Antibody Fv variants against a bacterial toxin

An arginine on a helix near the target's C terminus stood out at this site, because loops from both VH and VL of the starting Fv converged on it. The target was the toxin component of a bacterial toxin-antitoxin system, or possibly one domain of it. Every structure and outcome here reflects how a computational model saw the interface, and none was measured at the bench.

Target sequence: MKQKYFDWSEEKNNLLKKERNISFEEVLLAISEGHILDILSHPRKERYPGQKIFVIEIEEYAYLVPFIEDKEKIFLKTIIPSRKATKKYIVERRRS

Starting Fv: VH: QITLKESGPTLVKPTQTLTLTCTVSGFDLDFYQIHWIRQPPGKALEWLGVIILSILRNYNAAFMSRLTITKDNSKNQVVLTMNNMDPVDTATYYCARVSKGYRVFDYWGQGTLVTVSS VL: DIQMTQSPSSLSASVGDRVTITCKASQDISIRLAWYQQKPGKAPKLLIYDASSRHTGVPDRFSGSGYGTDFTFTISSLQPEDIATYFCQQYKIQYRTFGQGTKLEIK

Modelled complex:
Amino acid sequence: MKQKYFDWSEEKNNLLKKERNISFEEVLLAISEGHILDILSHPRKERYPGQKIFVIEIEEYAYLVPFIEDKEKIFLKTIIPSRKATKKYIVERRRS
Amino acid sequence: QITLKESGPTLVKPTQTLTLTCTVSGFDLDFYQIHWIRQPPGKALEWLGVIILSILRNYNAAFMSRLTITKDNSKNQVVLTMNNMDPVDTATYYCARVSKGYRVFDYWGQGTLVTVSS
Amino acid sequence: DIQMTQSPSSLSASVGDRVTITCKASQDISIRLAWYQQKPGKAPKLLIYDASSRHTGVPDRFSGSGYGTDFTFTISSLQPEDIATYFCQQYKIQYRTFGQGTKLEIK
Repeated sequence: MKQKYFDWSEEKNNLLKKERNISFEEVLLAISEGHILDILSHPRKERYPGQKIFVIEIEEYAYLVPFIEDKEKIFLKTIIPSRKATKKYIVERRRS
Repeated sequence: QITLKESGPTLVKPTQTLTLTCTVSGFDLDFYQIHWIRQPPGKALEWLGVIILSILRNYNAAFMSRLTITKDNSKNQVVLTMNNMDPVDTATYYCARVSKGYRVFDYWGQGTLVTVSS
Repeated sequence: DIQMTQSPSSLSASVGDRVTITCKASQDISIRLAWYQQKPGKAPKLLIYDASSRHTGVPDRFSGSGYGTDFTFTISSLQPEDIATYFCQQYKIQYRTFGQGTKLEIK
């Protein structure tokens, strides 16, 4: 049985490592450890049809990871730290 | 409402393959994880695994060699296949949905008892 | 693997009593602990998540506390409908593990 695989631009990954101290490898680790907080449709569907967004928790902070899925792979586009998602999914969920 | 329901055989002979189907309603399977969990009679719940985005097969290592989980979003179904069943696999099998944000199981199916016996 | 050790294994109490159940993790799980109620022949029902947060619709007599490895679940005033097995579950990692449960009976 052939599984899909994760893919990304290595140039983008190197940029993320340098500028944001984060990598797609860390995103994969978080996914495999069960730290997907949500999966969202892209809010700008007319410009990004079919694109979805992982909301991933890494070290008590939330990251948005836009992706495109086809028959063979999931392509990760970038990693965006999100104060709004951190508030919504990490800080506010601790209130009863 | 949100519902999950397990369906499949209730009696399986040793060495046979078990196939259970979890049918979901009231939410979009594209945006939620469904996990399989079982409970042997009188014993603790035991996590079996999940498939994430039809890619990541996160399975309990004890069952890795004989467990397959597949997902068909268009049918609202998640399927558990377990090969080479043994009497120790007798249990109630549940599917459960992971909550947004909290990563806990907020909705469970009713469960189906699978007995493995000659 | 993260093992969850729950105590006591069974408990008998009167209506109105305060009931306390403990759960220990074999390693640090931060607040990633849930408590479930399971009535005979029924699926588990989520009561508490993130160690201390009540799930929607759960009566406030149910509470939880703890951090790291030691966790406590409390029913402040036991009601007849609280007869069930209660168990903890860690979700610090994807490989979820459960306590063996505490069977609660009313005298």

Numbering is sequential along each chain. Antibody residues are marked VH or VL, and unmarked residues are the target's. The arginine, R93, formed a salt bridge with VL D50, lay against VH Y102 and hydrogen-bonded to the backbone of VH G101. Elsewhere, CDR-H2 covered a hydrophobic patch made of F6, I31, F54 and I74. Each variant was built from and compared with the template, meaning the best design up to that point.

1. Changing L to R at VH position 53 gave a large predicted loss. The leucine, in CDR-H2, had rested against the strand residues F54 and I74, whereas the arginine variant could not be placed on the target with confidence. A charged group was probably a poor match for this nonpolar surface. The starting Fv remained the template.

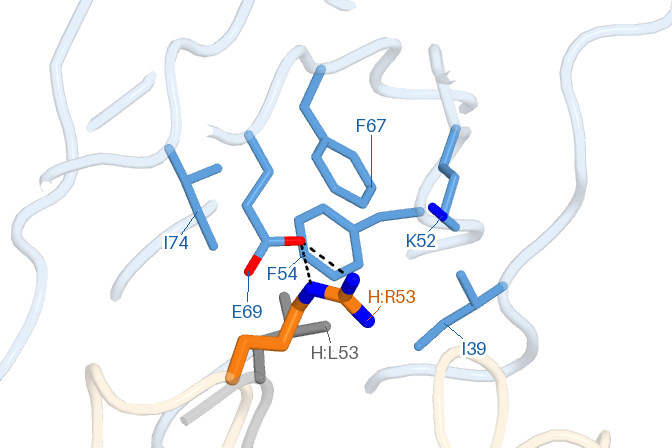
L to R at VH position 53, with the old side chain in gray, the new one in orange and target residues, including F54, F67 and I74, in blue. These views use one predicted model apiece and draw its polar contacts as dashes; a bond that most other predictions lack is treated as absent in the text.

2. G to R at VH position 101 produced a predicted loss. This CDR-H3 position kept its main-chain hydrogen bonds to L37 and R93, and the arginine also reached Y89 and the backbone of K88. Neighboring residues gained hydrogen bonds, while VH R57 left Q3. These contacts did not explain the result, although the loop may have depended on glycine's small size or backbone freedom.

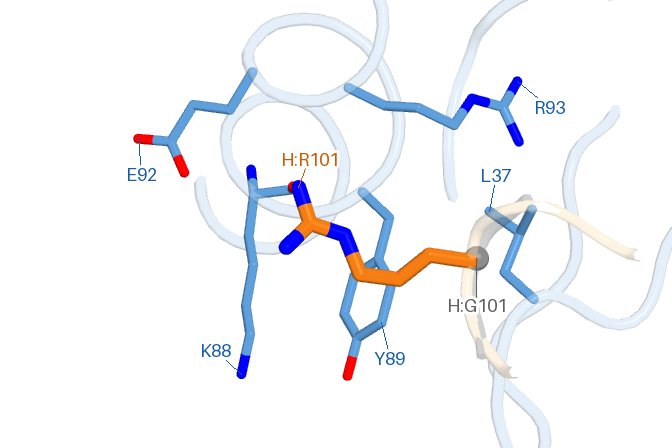
G to R at VH position 101, with target L37, K88, Y89 and R93.

3. With D to N at VH position 30, the outcome was a predicted loss. The CDR-H1 aspartate had formed a salt bridge with K52, and the asparagine only grazed K52 and I39. Since the two side chains are similar in size, the missing charge was the likely cause.

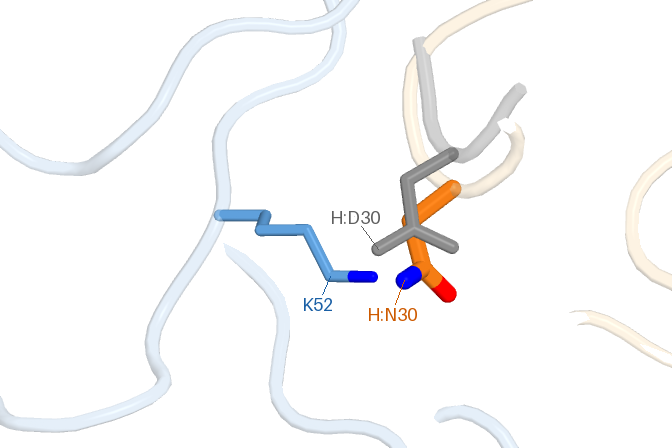
D to N at VH position 30, beside target K52.

4. The substitution K to Y at VH position 100 led to a predicted loss. The CDR-H3 lysine had lain along D38 and paired with its charge. Tyrosine leaned on I36 and I39 instead, and the contacts of VH I52 with I31, VH R57 with Q3 and VH R103 with H35 disappeared. Aromatic packing apparently could not make up for the salt bridge.

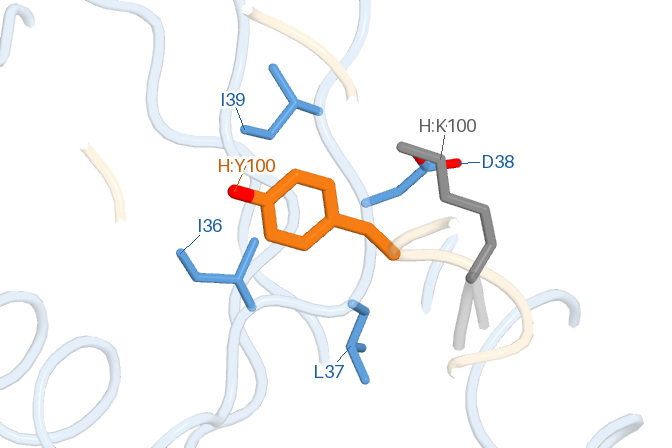
K to Y at VH position 100, with target I36, L37, D38 and I39.

5. Combining D to L at VH position 30 with L to K at VH position 56 brought a large predicted loss. No reliable binding arrangement emerged. The first substitution removed the acidic partner of K52, and the second put a charge where leucine had touched F6 and I31. Either could have hurt, and their shares could not be separated.

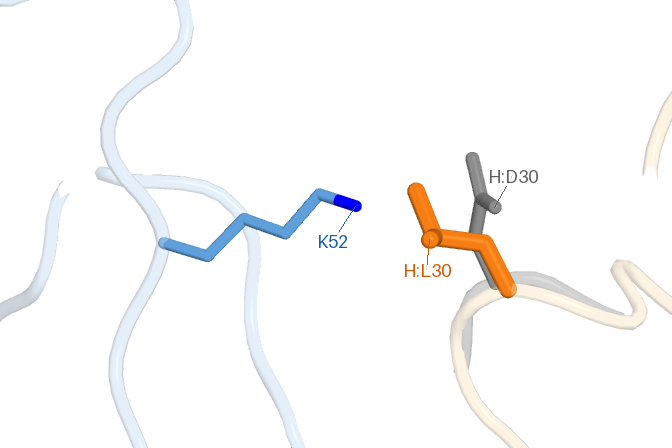
D to L at VH position 30 near target K52, with the two designs superimposed.

6. F to L at VH position 31, together with Y to Q at VH position 102, came out as a predicted loss. The CDR-H1 phenylalanine had spanned I39, L40, S41 and K52, but leucine reached only I39 and L40. In CDR-H3, glutamine found no lasting replacement for the tyrosine's contact with R93. Broad aromatic rings may have suited both sites, though neither substitution was tested alone.

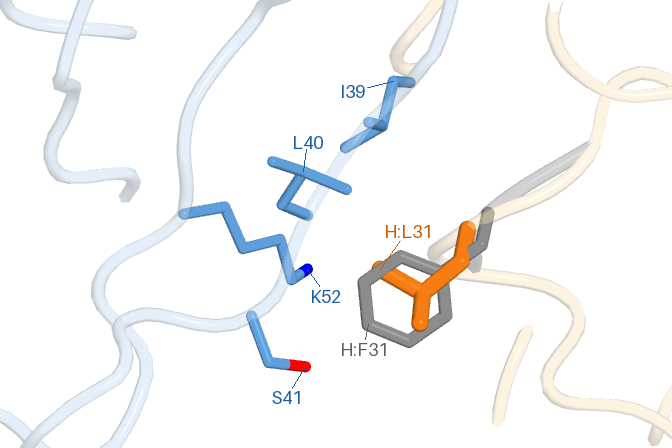
F to L at VH position 31, with target I39, L40, S41 and K52.

7. A variant carrying D to G at VH position 30 and K to R at VH position 100 showed a large predicted loss. Glycine gave up the salt bridge to K52. Arginine preserved the one to D38 and added a hydrogen bond to the I39 backbone, while VH R103 lost its bond to H35. Removing the aspartate probably contributed, as in variant 3, but the contacts did not account for the size of the loss.

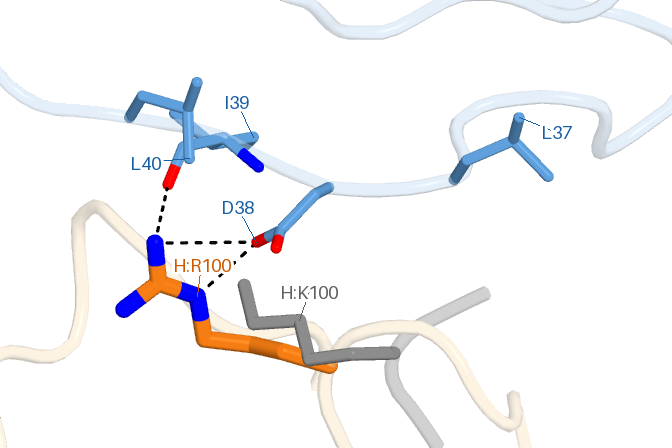
K to R at VH position 100, with target L37, D38, I39 and L40.

8. Pairing L to R at VH position 53 with Y to K at VH position 102 resulted in a large predicted loss. The Fv's position on the target became uncertain. The arginine had been enough to do this in variant 1, so little could be learned about the lysine, which replaced a ring lying against R93 with a like charge.

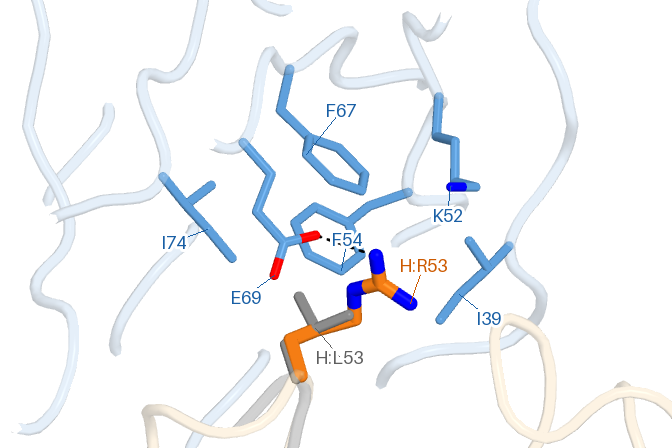
L to R at VH position 53, among target F54, F67, E69 and I74.

9. I to N at VH position 55 and I to Y at VL position 31 together gave a predicted gain. In CDR-H2, asparagine kept the isoleucine's contact with K4 but let go of F6 and I74, and neighboring VH S54 picked up hydrogen bonds to E69. In CDR-L1, tyrosine settled against R94, which isoleucine had hardly reached. The benefit could have come from the new CDR-H2 bonds, from laying a ring against an arginine, or from both. This variant became the template.

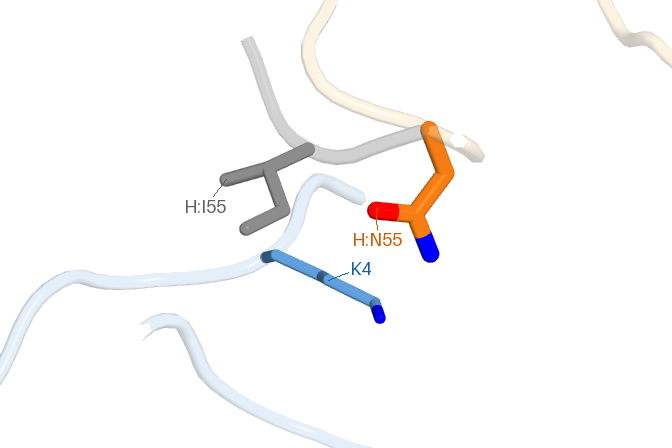
I to N at VH position 55 near target K4, with the two designs superimposed.

10. Y to K at VL position 91 left the prediction essentially unchanged. Neither side chain at this CDR-L3 position made a persistent contact with the target, which probably explained why such different chemistry was tolerated. The template kept its tyrosine.

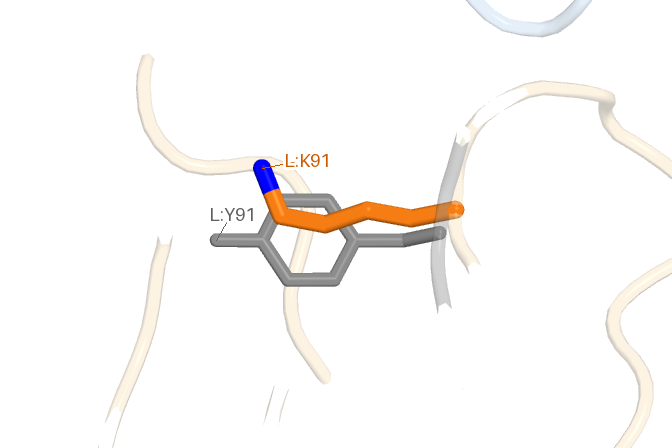
Y to K at VL position 91, with no target residue near enough to be drawn.

11. From S to P at VH position 54 came a predicted gain. Serine had hydrogen-bonded to E69 through both backbone and side chain, whereas proline only brushed it. VH N55 now lay against Y5 and VH L56 against F54, although VH L53 left I39 and VH D30 lost its salt bridge to K52. Proline restricts the backbone and may have held CDR-H2 in a shape whose fit outweighed those lost bonds. The substitution was carried into the template.

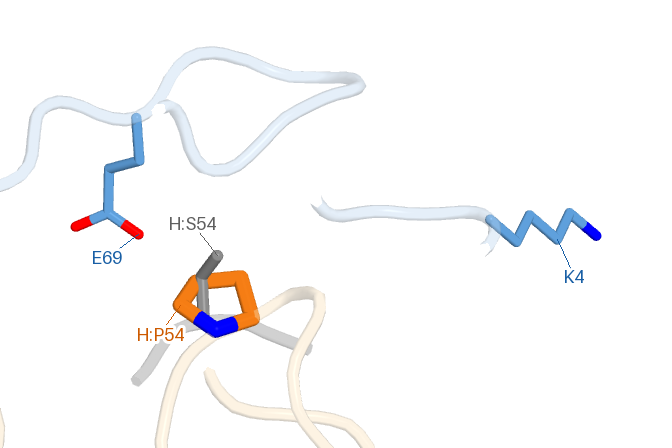
S to P at VH position 54, with target K4 and E69.

12. L to Y at VH position 53, made alongside R to Q at VL position 32, yielded a predicted loss. The leucine by now touched F54, F67 and I74. Tyrosine kept both phenylalanines but traded I74 for I39 and E69. In CDR-L1, glutamine removed a positive charge near R93 at the price of the salt bridge to E57. VH R103 also slipped away from H35 and L37, while VH D30 regained K52. Either substitution could have been responsible.

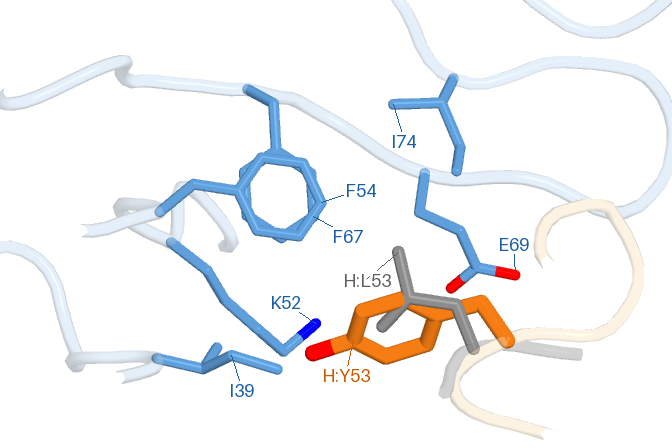
L to Y at VH position 53, with target I39, F54, F67, E69 and I74.

13. For G to W at VH position 101 with K to N at VL position 92, the result was a large predicted loss. Tryptophan touched K88 and retained the bond to R93, but the main-chain pairing with L37 was gone. The VL position stayed at the fringe of E33 and H35 with either residue. Bulk in place of the glycine was therefore the more plausible cause, consistent with variant 2.

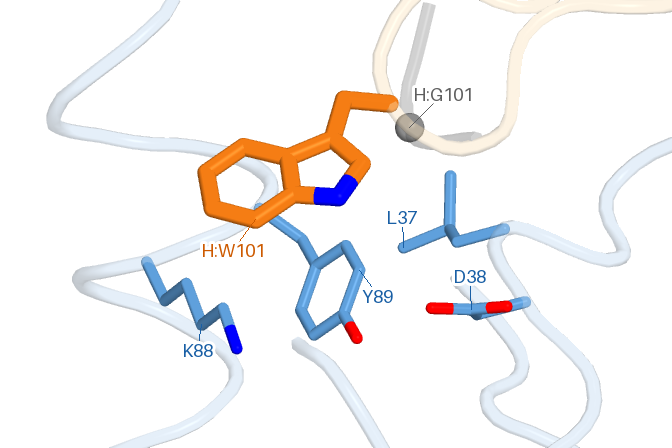
G to W at VH position 101, with target L37, D38, K88 and Y89.

14. K to N at VH position 100 plus Q to H at VL position 94 caused a large predicted loss. The lysine had engaged D38 and the I39 backbone, and the CDR-L3 glutamine had rested on G34 while pairing its main chain with that of E33. The variant had no dependable modelled complex to inspect. Losing the charge opposite D38 fitted variant 4, but the histidine might also have contributed.

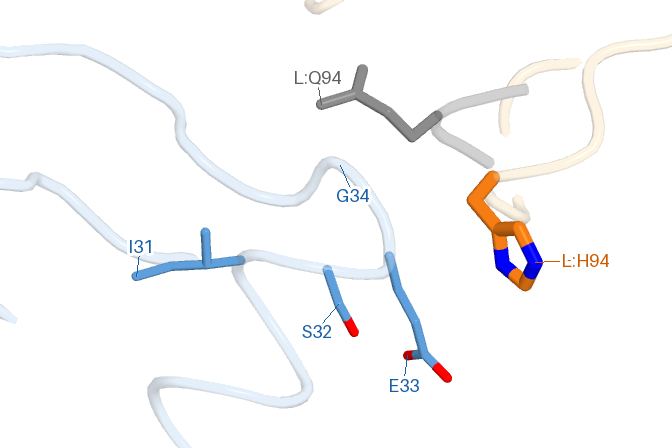
Q to H at VL position 94, with target I31, S32, E33 and G34.

15. Changing I to T at VL position 93 was predicted to be about neutral. Both side chains are branched close to the backbone, and both only skimmed E33, so the added hydroxyl seemed to have little to act on. The template stayed as it was.

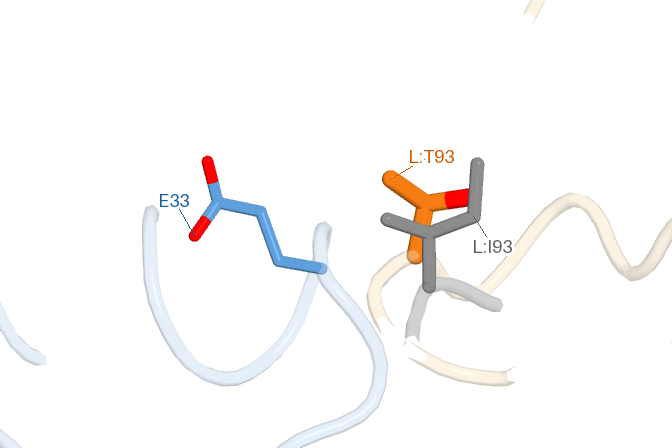
I to T at VL position 93, beside target E33.

16. The variant with N to F at VH position 58 and R to L at VH position 103 showed a predicted gain. The CDR-H2 asparagine had made no stable contact, whereas phenylalanine reached the helix residues I31 and S32. In CDR-H3, leucine kept the arginine's packing against L37 and gave up its hydrogen bond to H35 and salt bridge to E57. It also removed a positive charge from beside R93, which gained a bond to the VH Y102 backbone. Added nonpolar contact, reduced repulsion or both may have helped. Both substitutions entered the template.

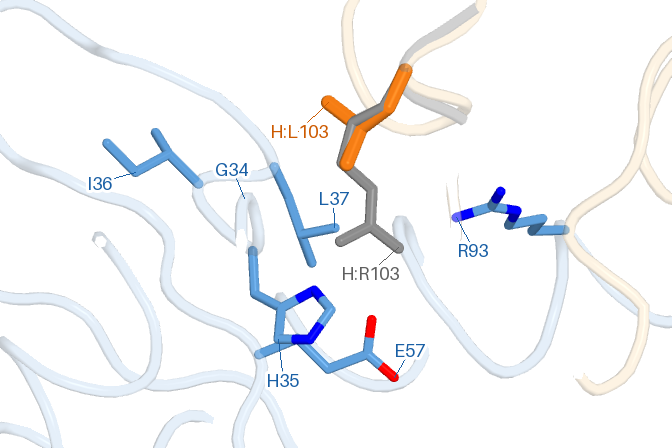
R to L at VH position 103, with target H35, L37, E57 and R93.

17. Y to F at VL position 91 and K to R at VL position 92 made no appreciable difference to the prediction. Either ring lay just within reach of R93. The lysine had only skirted E33 and H35, while arginine hydrogen-bonded to H35 through backbone and side chain. These bonds may have done little more than replace bonds to water. Neither substitution was kept.

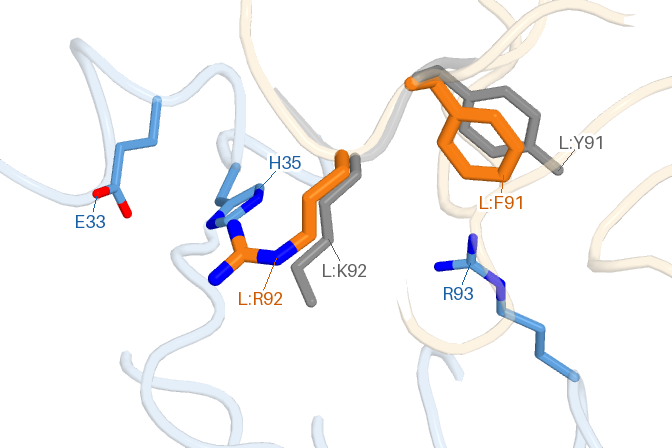
K to R at VL position 92 and Y to F at VL position 91, with target E33, H35 and R93.

18. L to S at VH position 53, combined with G to L at VH position 101, gave a large predicted loss. Serine abandoned F54, F67 and I74 for a hydrogen bond to E69, which VH P54 and VH N55 also engaged. The new CDR-H3 leucine touched K88 and Y89 but lacked the glycine's main-chain bonds to L37 and R93. Both positions had been sensitive to single substitutions, so both probably contributed.

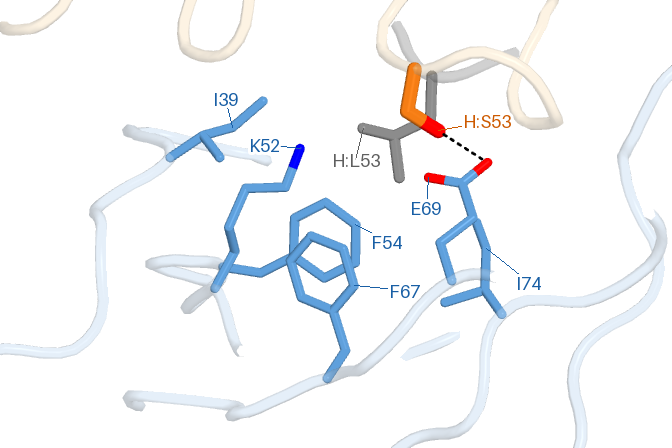
L to S at VH position 53, with target F54, F67, E69 and I74.

The best design overall was variant 16, a large predicted gain over the starting Fv, with a confidently modelled interface. In VH it carried S to P at position 54, I to N at position 55, N to F at position 58 and R to L at position 103. In VL it carried I to Y at position 31.

Final Fv: VH: QITLKESGPTLVKPTQTLTLTCTVSGFDLDFYQIHWIRQPPGKALEWLGVIILPNLRFYNAAFMSRLTITKDNSKNQVVLTMNNMDPVDTATYYCARVSKGYLVFDYWGQGTLVTVSS VL: DIQMTQSPSSLSASVGDRVTITCKASQDISYRLAWYQQKPGKAPKLLIYDASSRHTGVPDRFSGSGYGTDFTFTISSLQPEDIATYFCQQYKIQYRTFGQGTKLEIK

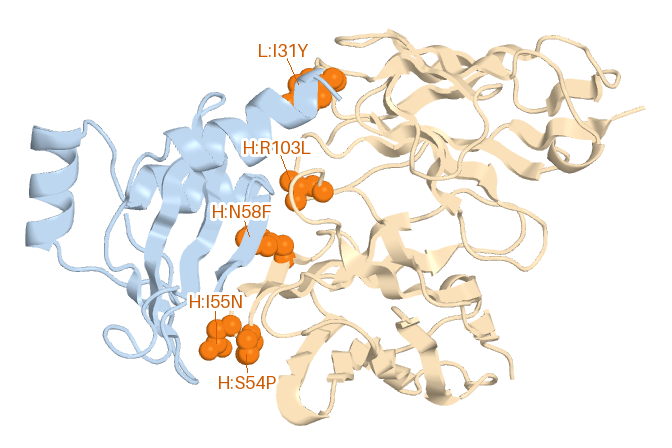
The whole final complex, with the target in pale blue, the Fv in pale orange and the side chains that differ from the start as orange spheres.

Over the target's hydrophobic patch, the predictions favored a CDR-H2 with VH L53 against F54, F67 and I74, and VH L56 against F6, I31 and F54. Proline at VH position 54 helped on its own. VH N55, bonded to the backbone of D70 and K71, and VH F58, lying on I31 and S32, were each favored as part of a pair of substitutions.

Along the strand from L37 to S41, the preferred arrangement was a ring at VH position 31, a lysine at VH position 100 opposite D38, and a glycine at VH position 101 pairing with the L37 backbone. Around R93 and R94, the best design offered the acidic VL D50, the aromatic VH Y102 and VL Y31, and the uncharged VH L103, while VL R32 paired with E57. None of those five was tested in isolation.

The predictions argued against charged or small polar residues in place of VH L53, larger residues in place of VH G101, and removal of the charge facing D38. Every variant replacing VH D30 also fared worse, even though its salt bridge was absent from the final model. The substitutions at VL positions 91 to 93 were tolerated but brought no predicted gain, even when they added hydrogen bonds.